The binder covers a surface of a GYD domain-containing protein from unclassified Candidatus Bathyarchaeota that takes in a helix, the neighbouring strands and the C-terminal tail.

Target sequence: MLFLALLKVSASRAGDLPSFLKRIKSVTPPSNVKVHQVYFLFGQYDGAVIFDAPDLPSAKDFIVRISIPAVYKIEALPAIPVEEL

Starting minibinder, 92 residues: SRKTIVRRLIRWLRSLIASIQRLIATGGVGSPDPNVDIFSQSTLDNVESFIEGLLEDNKDTEFADEIKDVLKKFRKARRRYEKARAEALAAQ

Predicted complex (target, then binder):
């Protein structure tokens, strides 16, 4: 199951976000998770992580692991690649 | 084909419902970080509205009964999820 995690950061920590996003892309994820793409965004959201997990419990565990309490708000959207429709 | 897309959406929605049920069963509805939301109210509302629209678009097709079943099961899973999350938050 594909997920789009959208990240929003406080203004005081905006300078740290590019390095944090690069770290998410470069580290080895849990064995049941595959990270496809990580983006730094200029808009309503500040970052995006596209990943696969087998189910919602696995997706939640991954998102909790990459979160930094009180620094990033992370909303995970279940997603379908349009090529799979 | 349009029929193929509808069948794939139904299958995916059934997989999502099953995954919500697994999340409830594993006790994972509570989050230790209030800034992490895997199922926001907005996400749940948008999925339900999508299923409702899918039913309306297909009410006169061979898919109508399957989509009605998906909507019923999603609403049930959503109610169970919201209840379990409220109970988990109240226990903190």
């Amino acid at each position: 199951m594909l997920f789009l995690a959208l990240l929003k950061v406080s203004a005081s920590r905006a300078g740290d976000l590019p390095s944090f996003l690069k770290r998410i892309k470069s580290v080895t994820p849990p064995s049941n998770v595959k990270v496809h793409q990580v983006y730094f965004l200029f808009g309503q959201y500040d970052g995006a992580v596209i990943f696969d997990a087998p189910d919602l419990p696995s997706a939640k565990d991954f998102i909790v692991r990459i979160s930094i309490p009180a620094v990033y708000k992370i909303e995970a959207l279940p997603a379908i690649p349009v090529e799979e429709l | 084909s349009r029929k193929t897309i509808v069948r794939r959406l139904i299958r995916w929605l059934r997989s999502l419902i099953a995954s919500i049920q697994r999340l409830i069963a594993t006790g994972g509805v509570g989050s230790p970080d209030p800034n992490v939301d895997i199922f926001s109210q907005s996400t749940l509302d948008n999925v339900e509205s999508f299923i409702e629209g899918l039913l309306e678009d297909n009410k006169d097709t061979e898919f109508a009964d399957e989509i009605k079943d998906v909507l019923k099961k999603f609403r049930k899973a959503r109610r169970r999820y919201e209840k379990a999350r409220a109970e988990a938050l109240a226990a903190q």

However plausible they look, all structures and binding effects here are computed, not measured. Each step mutates the reference, meaning the best binder so far.

The first step changes arginine 85 to lysine, at a site in the binder's third helix with no lasting target contact. The prediction is essentially unchanged. Lysine makes no steady contact either, which probably explains why.

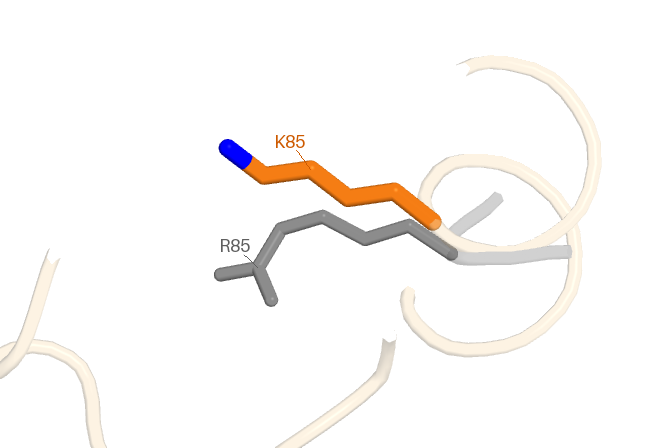
Arginine 85 to lysine, with the old side chain gray and the new one orange; target residues, blue in close-ups, are too distant to appear. Each close-up shows one of several predicted models, with close polar atoms joined by dashes; only those that persist from model to model count as bonds in the text.

Next come two loop mutations, serine 31 to aspartate and isoleucine 38 to leucine. Ser31 grazes target Lys60, while Ile38 rests on Leu56, Ala59 and Lys60. The pair comes out about level and is not kept. Asp31 stays peripheral and Leu38 packs only against Leu56, so a similar hydrophobic residue seems tolerable there.

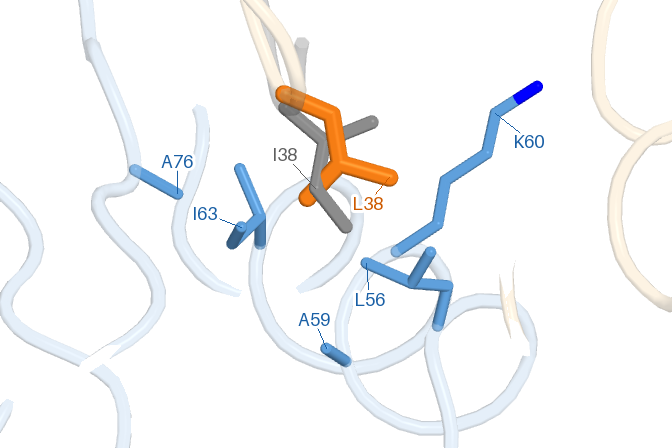
Isoleucine 38 to leucine, near target Leu56, Ala59 and Lys60.

In the first helix, leucine 16 to isoleucine alters a contact with target Met1 and Pro78. The modelled interface deteriorates. No reliable binding arrangement emerges, so it is only a guess that branching next to the backbone spoils the fit.

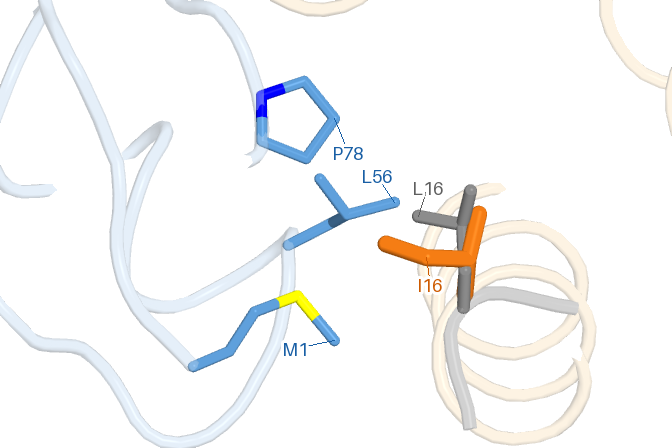
Leucine 16 to isoleucine, with target Met1, Leu56 and Pro78.

Isoleucine 20 to asparagine is paired with phenylalanine 39 to aspartate. Both original residues touch target Leu56, and Phe39 also reaches Pro78. This variant falls far behind in the prediction, and its placement is uncertain. Burying polar groups against a hydrophobic patch is probably costly, though neither mutation can be blamed separately.

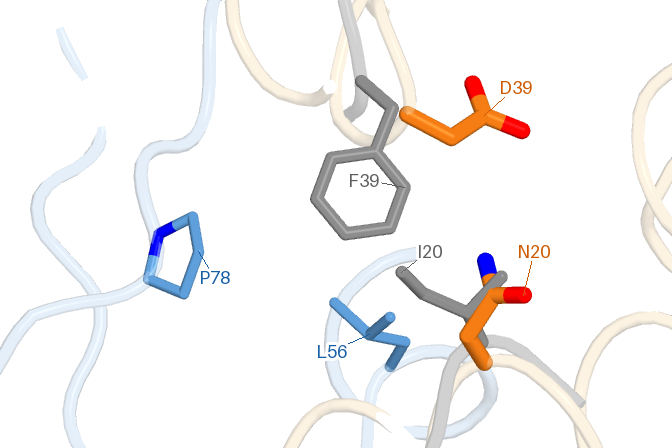
Isoleucine 20 to asparagine and phenylalanine 39 to aspartate, beside target Leu56 and Pro78.

Arginine 22 to leucine replaces a first-helix residue that forms a salt bridge with target Asp55. The modelled interface improves, and this becomes the reference. Leu22 lies against both Asp55 and Pro57. Exposed salt bridges often contribute little because water competes for the charges, so covering the proline ring may be worth more.

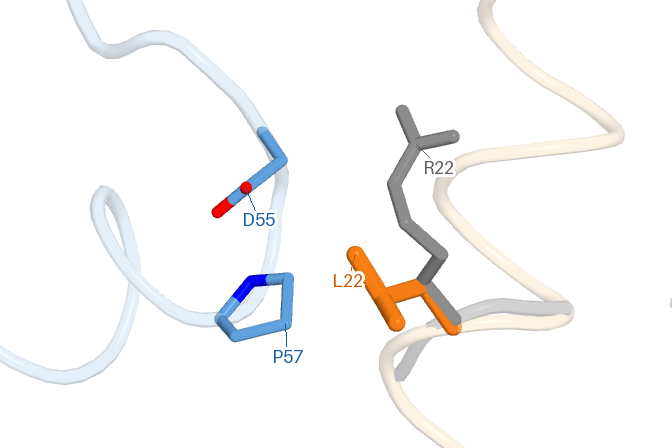
Arginine 22 to leucine, with target Asp55 and Pro57.

The following step combines isoleucine 20 to phenylalanine with aspartate 37 to glutamate. Ile20 contacts target Leu56, and Asp37, in the loop, lightly brushes Ile74, Glu75 and Ala76. Expected affinity hardly moves, and neither is kept. Glu37 forms backbone hydrogen bonds with Ile74 and Ala76, and binder Trp12 gains target Ala79. However, Phe20 scarcely meets Leu56 and binder Phe39 loses target Pro78, so gains and losses may cancel.

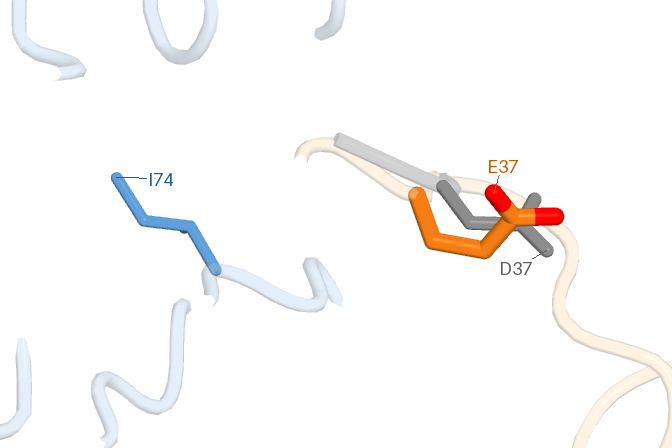
Aspartate 37 to glutamate, alongside target Ile74.

Phenylalanine 39 to tryptophan enlarges the loop residue lying on target Leu56 and Pro78. The mutation is expected to reduce affinity. Tryptophan keeps both partners, so the contacts offer no explanation; perhaps the larger ring is harder to accommodate.

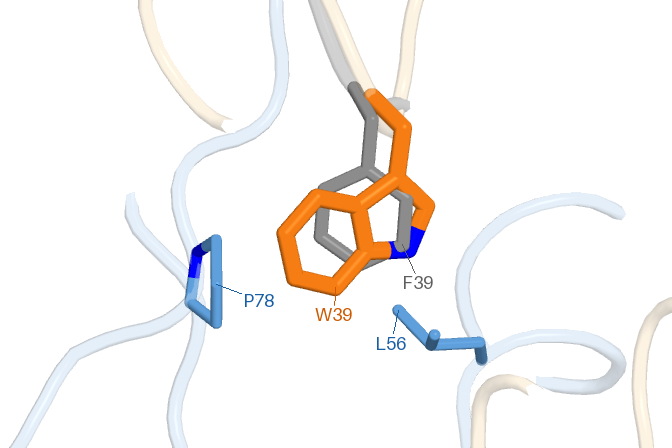
Phenylalanine 39 to tryptophan, with target Leu56 and Pro78.

Tryptophan 12 to isoleucine comes with valine 36 to tryptophan. From the first helix, Trp12 covers target Pro78 and Ile80, while Val36 in the loop meets Ile63 and Val64. The modelled interface deteriorates sharply. Ile12 retains only Ile80, and Trp36 touches target Lys60, Ile63 and Ile74. Losing an aromatic face over the proline, crowding the loop, or both could be responsible.

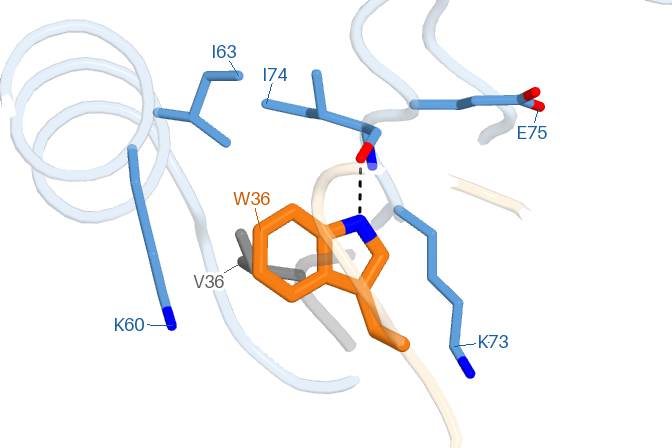
Valine 36 to tryptophan near target Lys60, Ile63 and Ile74, with the old binder overlaid on the new pose.

Aspartate 37 to glutamate now appears alone, where Asp37 skims the target strand from Ile74 to Ala76. The prediction is about even, and the reference stands. The backbone bonds to Ile74 and Ala76 appear again, while binder Ser40 stops packing against target Glu75. Main-chain bonding presumably depends little on which acidic side chain is attached.

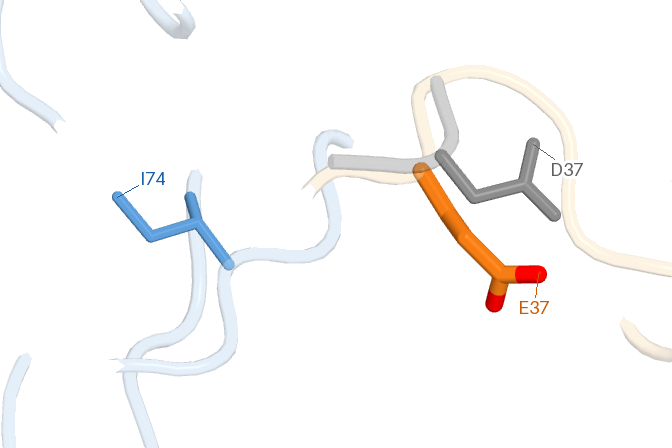
Aspartate 37 to glutamate, next to target Ile74.

Leucine 23 to proline changes a first-helix residue seated on target Leu56 and Pro57. This is expected to reduce affinity greatly, and the binder cannot be placed with confidence. Proline lacks the amide hydrogen that helical bonding needs, so it probably distorts the helix as well as removing leucine's packing.

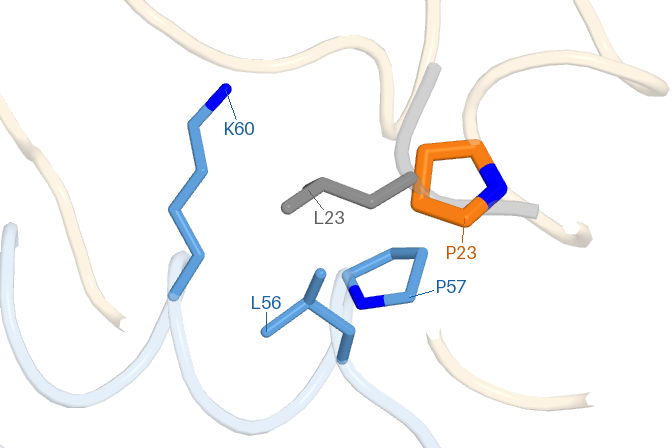
Leucine 23 to proline, with target Leu56, Pro57 and Lys60.

Phenylalanine 39 to methionine revisits the ring that touches target Leu56 and Pro78. The variant comes out ahead in the prediction and becomes the reference. Met39 contacts only Leu56, and binder Thr43 loses its hydrogen bond to target Glu75, so the contacts do not explain the gain. A flexible hydrophobic chain may settle here more easily than either aromatic ring.

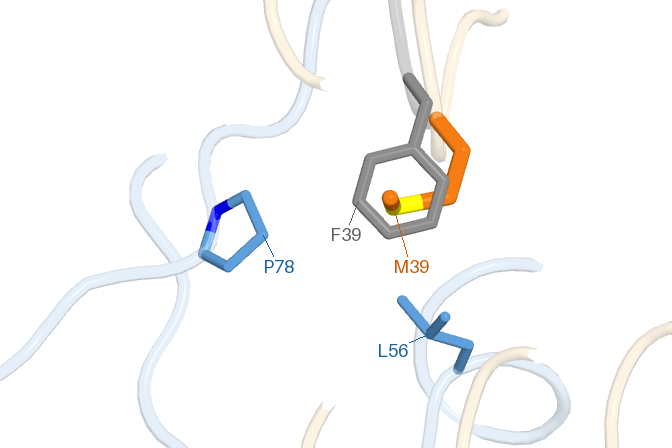
Phenylalanine 39 to methionine, beside target Leu56 and Pro78.

The next step joins valine 36 to isoleucine with threonine 43 to valine. In this reference Val36 touches target Ile63, and Thr43, in the second helix, touches Pro78. The modelled interface improves, and both mutations are carried forward. Ile36 adds target Val64 and Val43 adds Leu77. Either could supply the benefit through extra nonpolar packing, and threonine's hydroxyl may be dispensable with its Glu75 bond already gone.

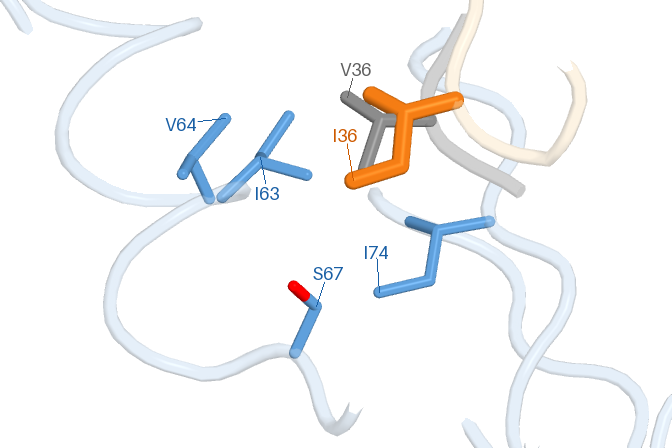
Valine 36 to isoleucine, among target Ile63, Val64, Ser67 and Ile74.

Serine 15 to glycine and leucine 22 to histidine both fall in the first helix. Ser15 only just reaches target Met1, whereas Leu22 lies on Asp55 and Pro57. Together they come out behind in the prediction. Gly15 remains marginal, His22 keeps only Pro57, and binder Leu16 loses target Pro78. Glycine may loosen the helix, or histidine may cover the patch less well.

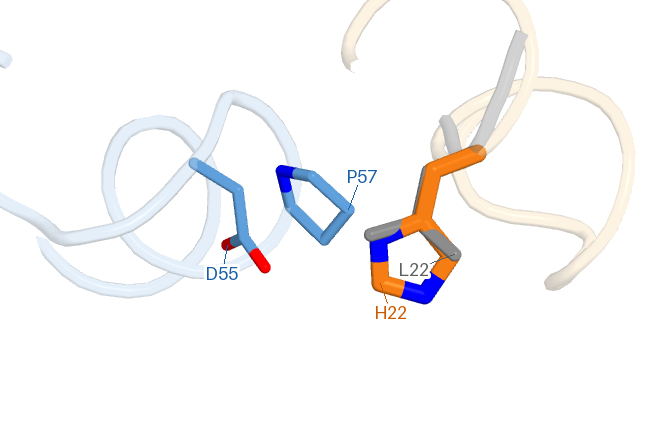
Leucine 22 to histidine, with target Asp55 and Pro57.

Leucine 9 to isoleucine alters the first helix where it meets the target's terminal Leu85. Predicted affinity stays much the same, so Leu9 remains. Ile9 makes the same contact, suggesting that either isomer suits the tail.

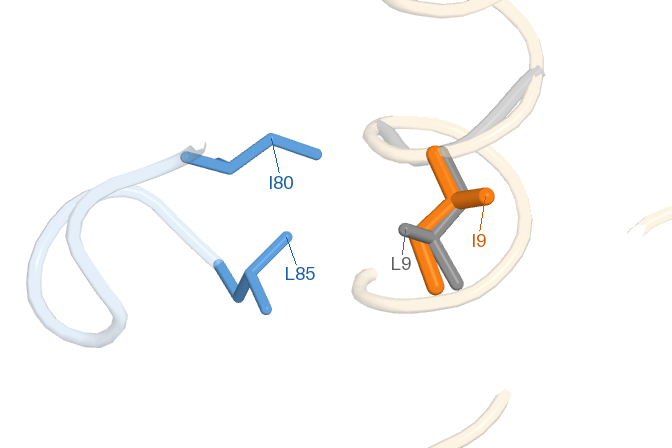
Leucine 9 to isoleucine, near target Ile80 and Leu85.

Leucine 9 to valine is then combined with serine 19 to valine. Leu9 touches target Leu85, while Ser19, further along the same helix, sits against target Leu56 and hydrogen-bonds to its backbone. The modelled interface deteriorates severely, leaving no trustworthy pose. Val19 has no hydroxyl for that bond and Val9 may be too short, but their effects cannot be separated.

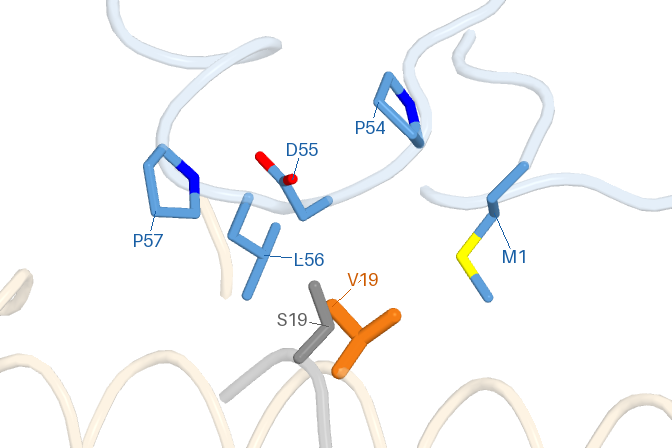
Serine 19 to valine, with target Met1, Asp55, Leu56 and Pro57.

Asparagine 35 to tyrosine changes a loop residue that leans on target Lys73 and pairs with the backbone of Ile74. The prediction shows little difference, and Asn35 stays. Tyr35 contacts target Ala70 instead of Lys73, and binder Ile36 gains target Ser67. The backbone bond survives and may be what matters most here.

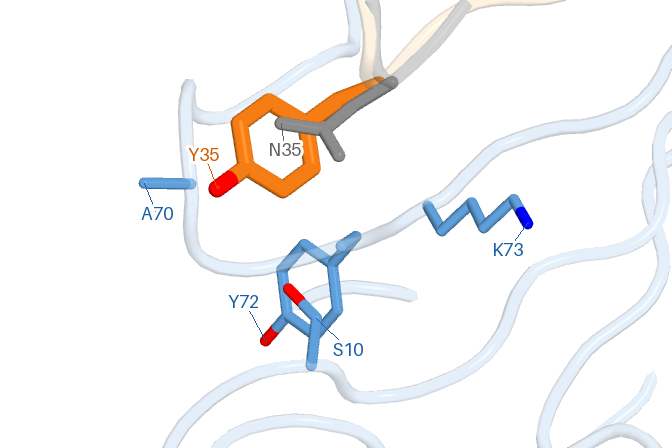
Asparagine 35 to tyrosine, near target Ala70, Tyr72 and Lys73.

Leucine 22 to methionine accompanies isoleucine 38 to tyrosine. Leu22 covers target Asp55 and Pro57, and Ile38 nestles against Leu56, Ala59 and Lys60. The combination is expected to reduce affinity. Met22 keeps its partners, but Tyr38 trades Leu56 and Ala59 for Ile63. Nearby, binder Ser19 gains target Asp55, binder Leu23 gains Lys60, and binder Ile36 swaps Val64 for Ile74. This reshuffling suggests that tyrosine is too bulky, although methionine could contribute.

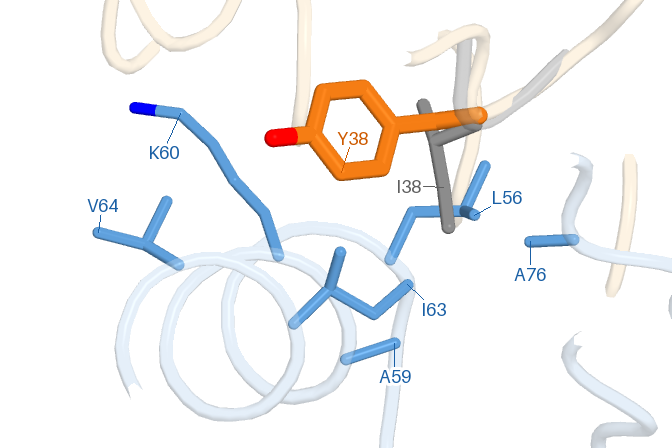
Isoleucine 38 to tyrosine, among target Leu56, Ala59, Lys60 and Ile63.

Leucine 23 to valine shortens a side chain resting on target Leu56 and Pro57. It comes out behind in the prediction. Val23 keeps both contacts, while binder Ser19 gains target Asp55 and binder Ile38 loses target Ala59. Valine's shorter reach and lower helix propensity may unsettle the surrounding fit.

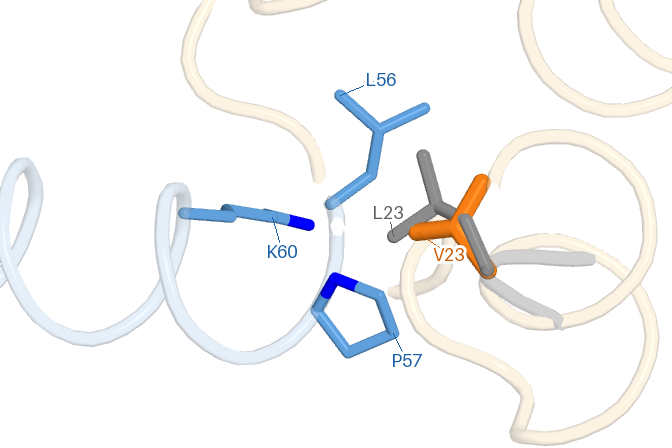
Leucine 23 to valine, with target Leu56, Pro57 and Lys60.

The best design overall carries arginine 22 to leucine, valine 36 to isoleucine, phenylalanine 39 to methionine and threonine 43 to valine. It comes out far ahead of the start in the prediction, with a confidently modelled interface.

Final sequence: SRKTIVRRLIRWLRSLIASIQLLIATGGVGSPDPNIDIMSQSVLDNVESFIEGLLEDNKDTEFADEIKDVLKKFRKARRRYEKARAEALAAQ

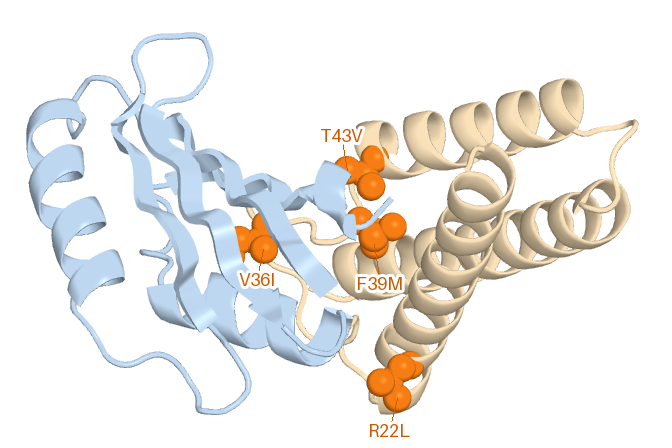
The whole final complex, with the target pale blue, the binder pale orange and the mutated side chains as orange spheres.

Against this target, the predictions favor hydrophobic side chains of well-matched size. Along the binder's first helix, Ile5, Arg8 and Leu9 hold target Leu85, Trp12 and Leu16 cover the Pro78 region, and Ile20, Leu22 and Leu23 gather around Leu56 and Pro57. Leucine is preferred over arginine at 22, isoleucine at 16 and valine at 23. In the loop and second helix, the favored set is flexible methionine at 39, a medium aliphatic residue at 38, and Ile36 together with Val43.

Polar anchors remain in the model: binder Ser19 bonds to the backbone of target Leu56, Ser40 to target Glu75, and the backbones of Gly28 and Asn35 to target Lys60 and Ile74, respectively. Binder positions 31, 35, 37 and 85 tolerate the substitutions tried.

The predictions argue against proline at 23 and tryptophan at 39. With less certainty, because the evidence comes from paired mutations, they also discourage polar residues at 20 and 39, large aromatics at 36 and 38, and giving up Trp12 or the hydroxyl of Ser19.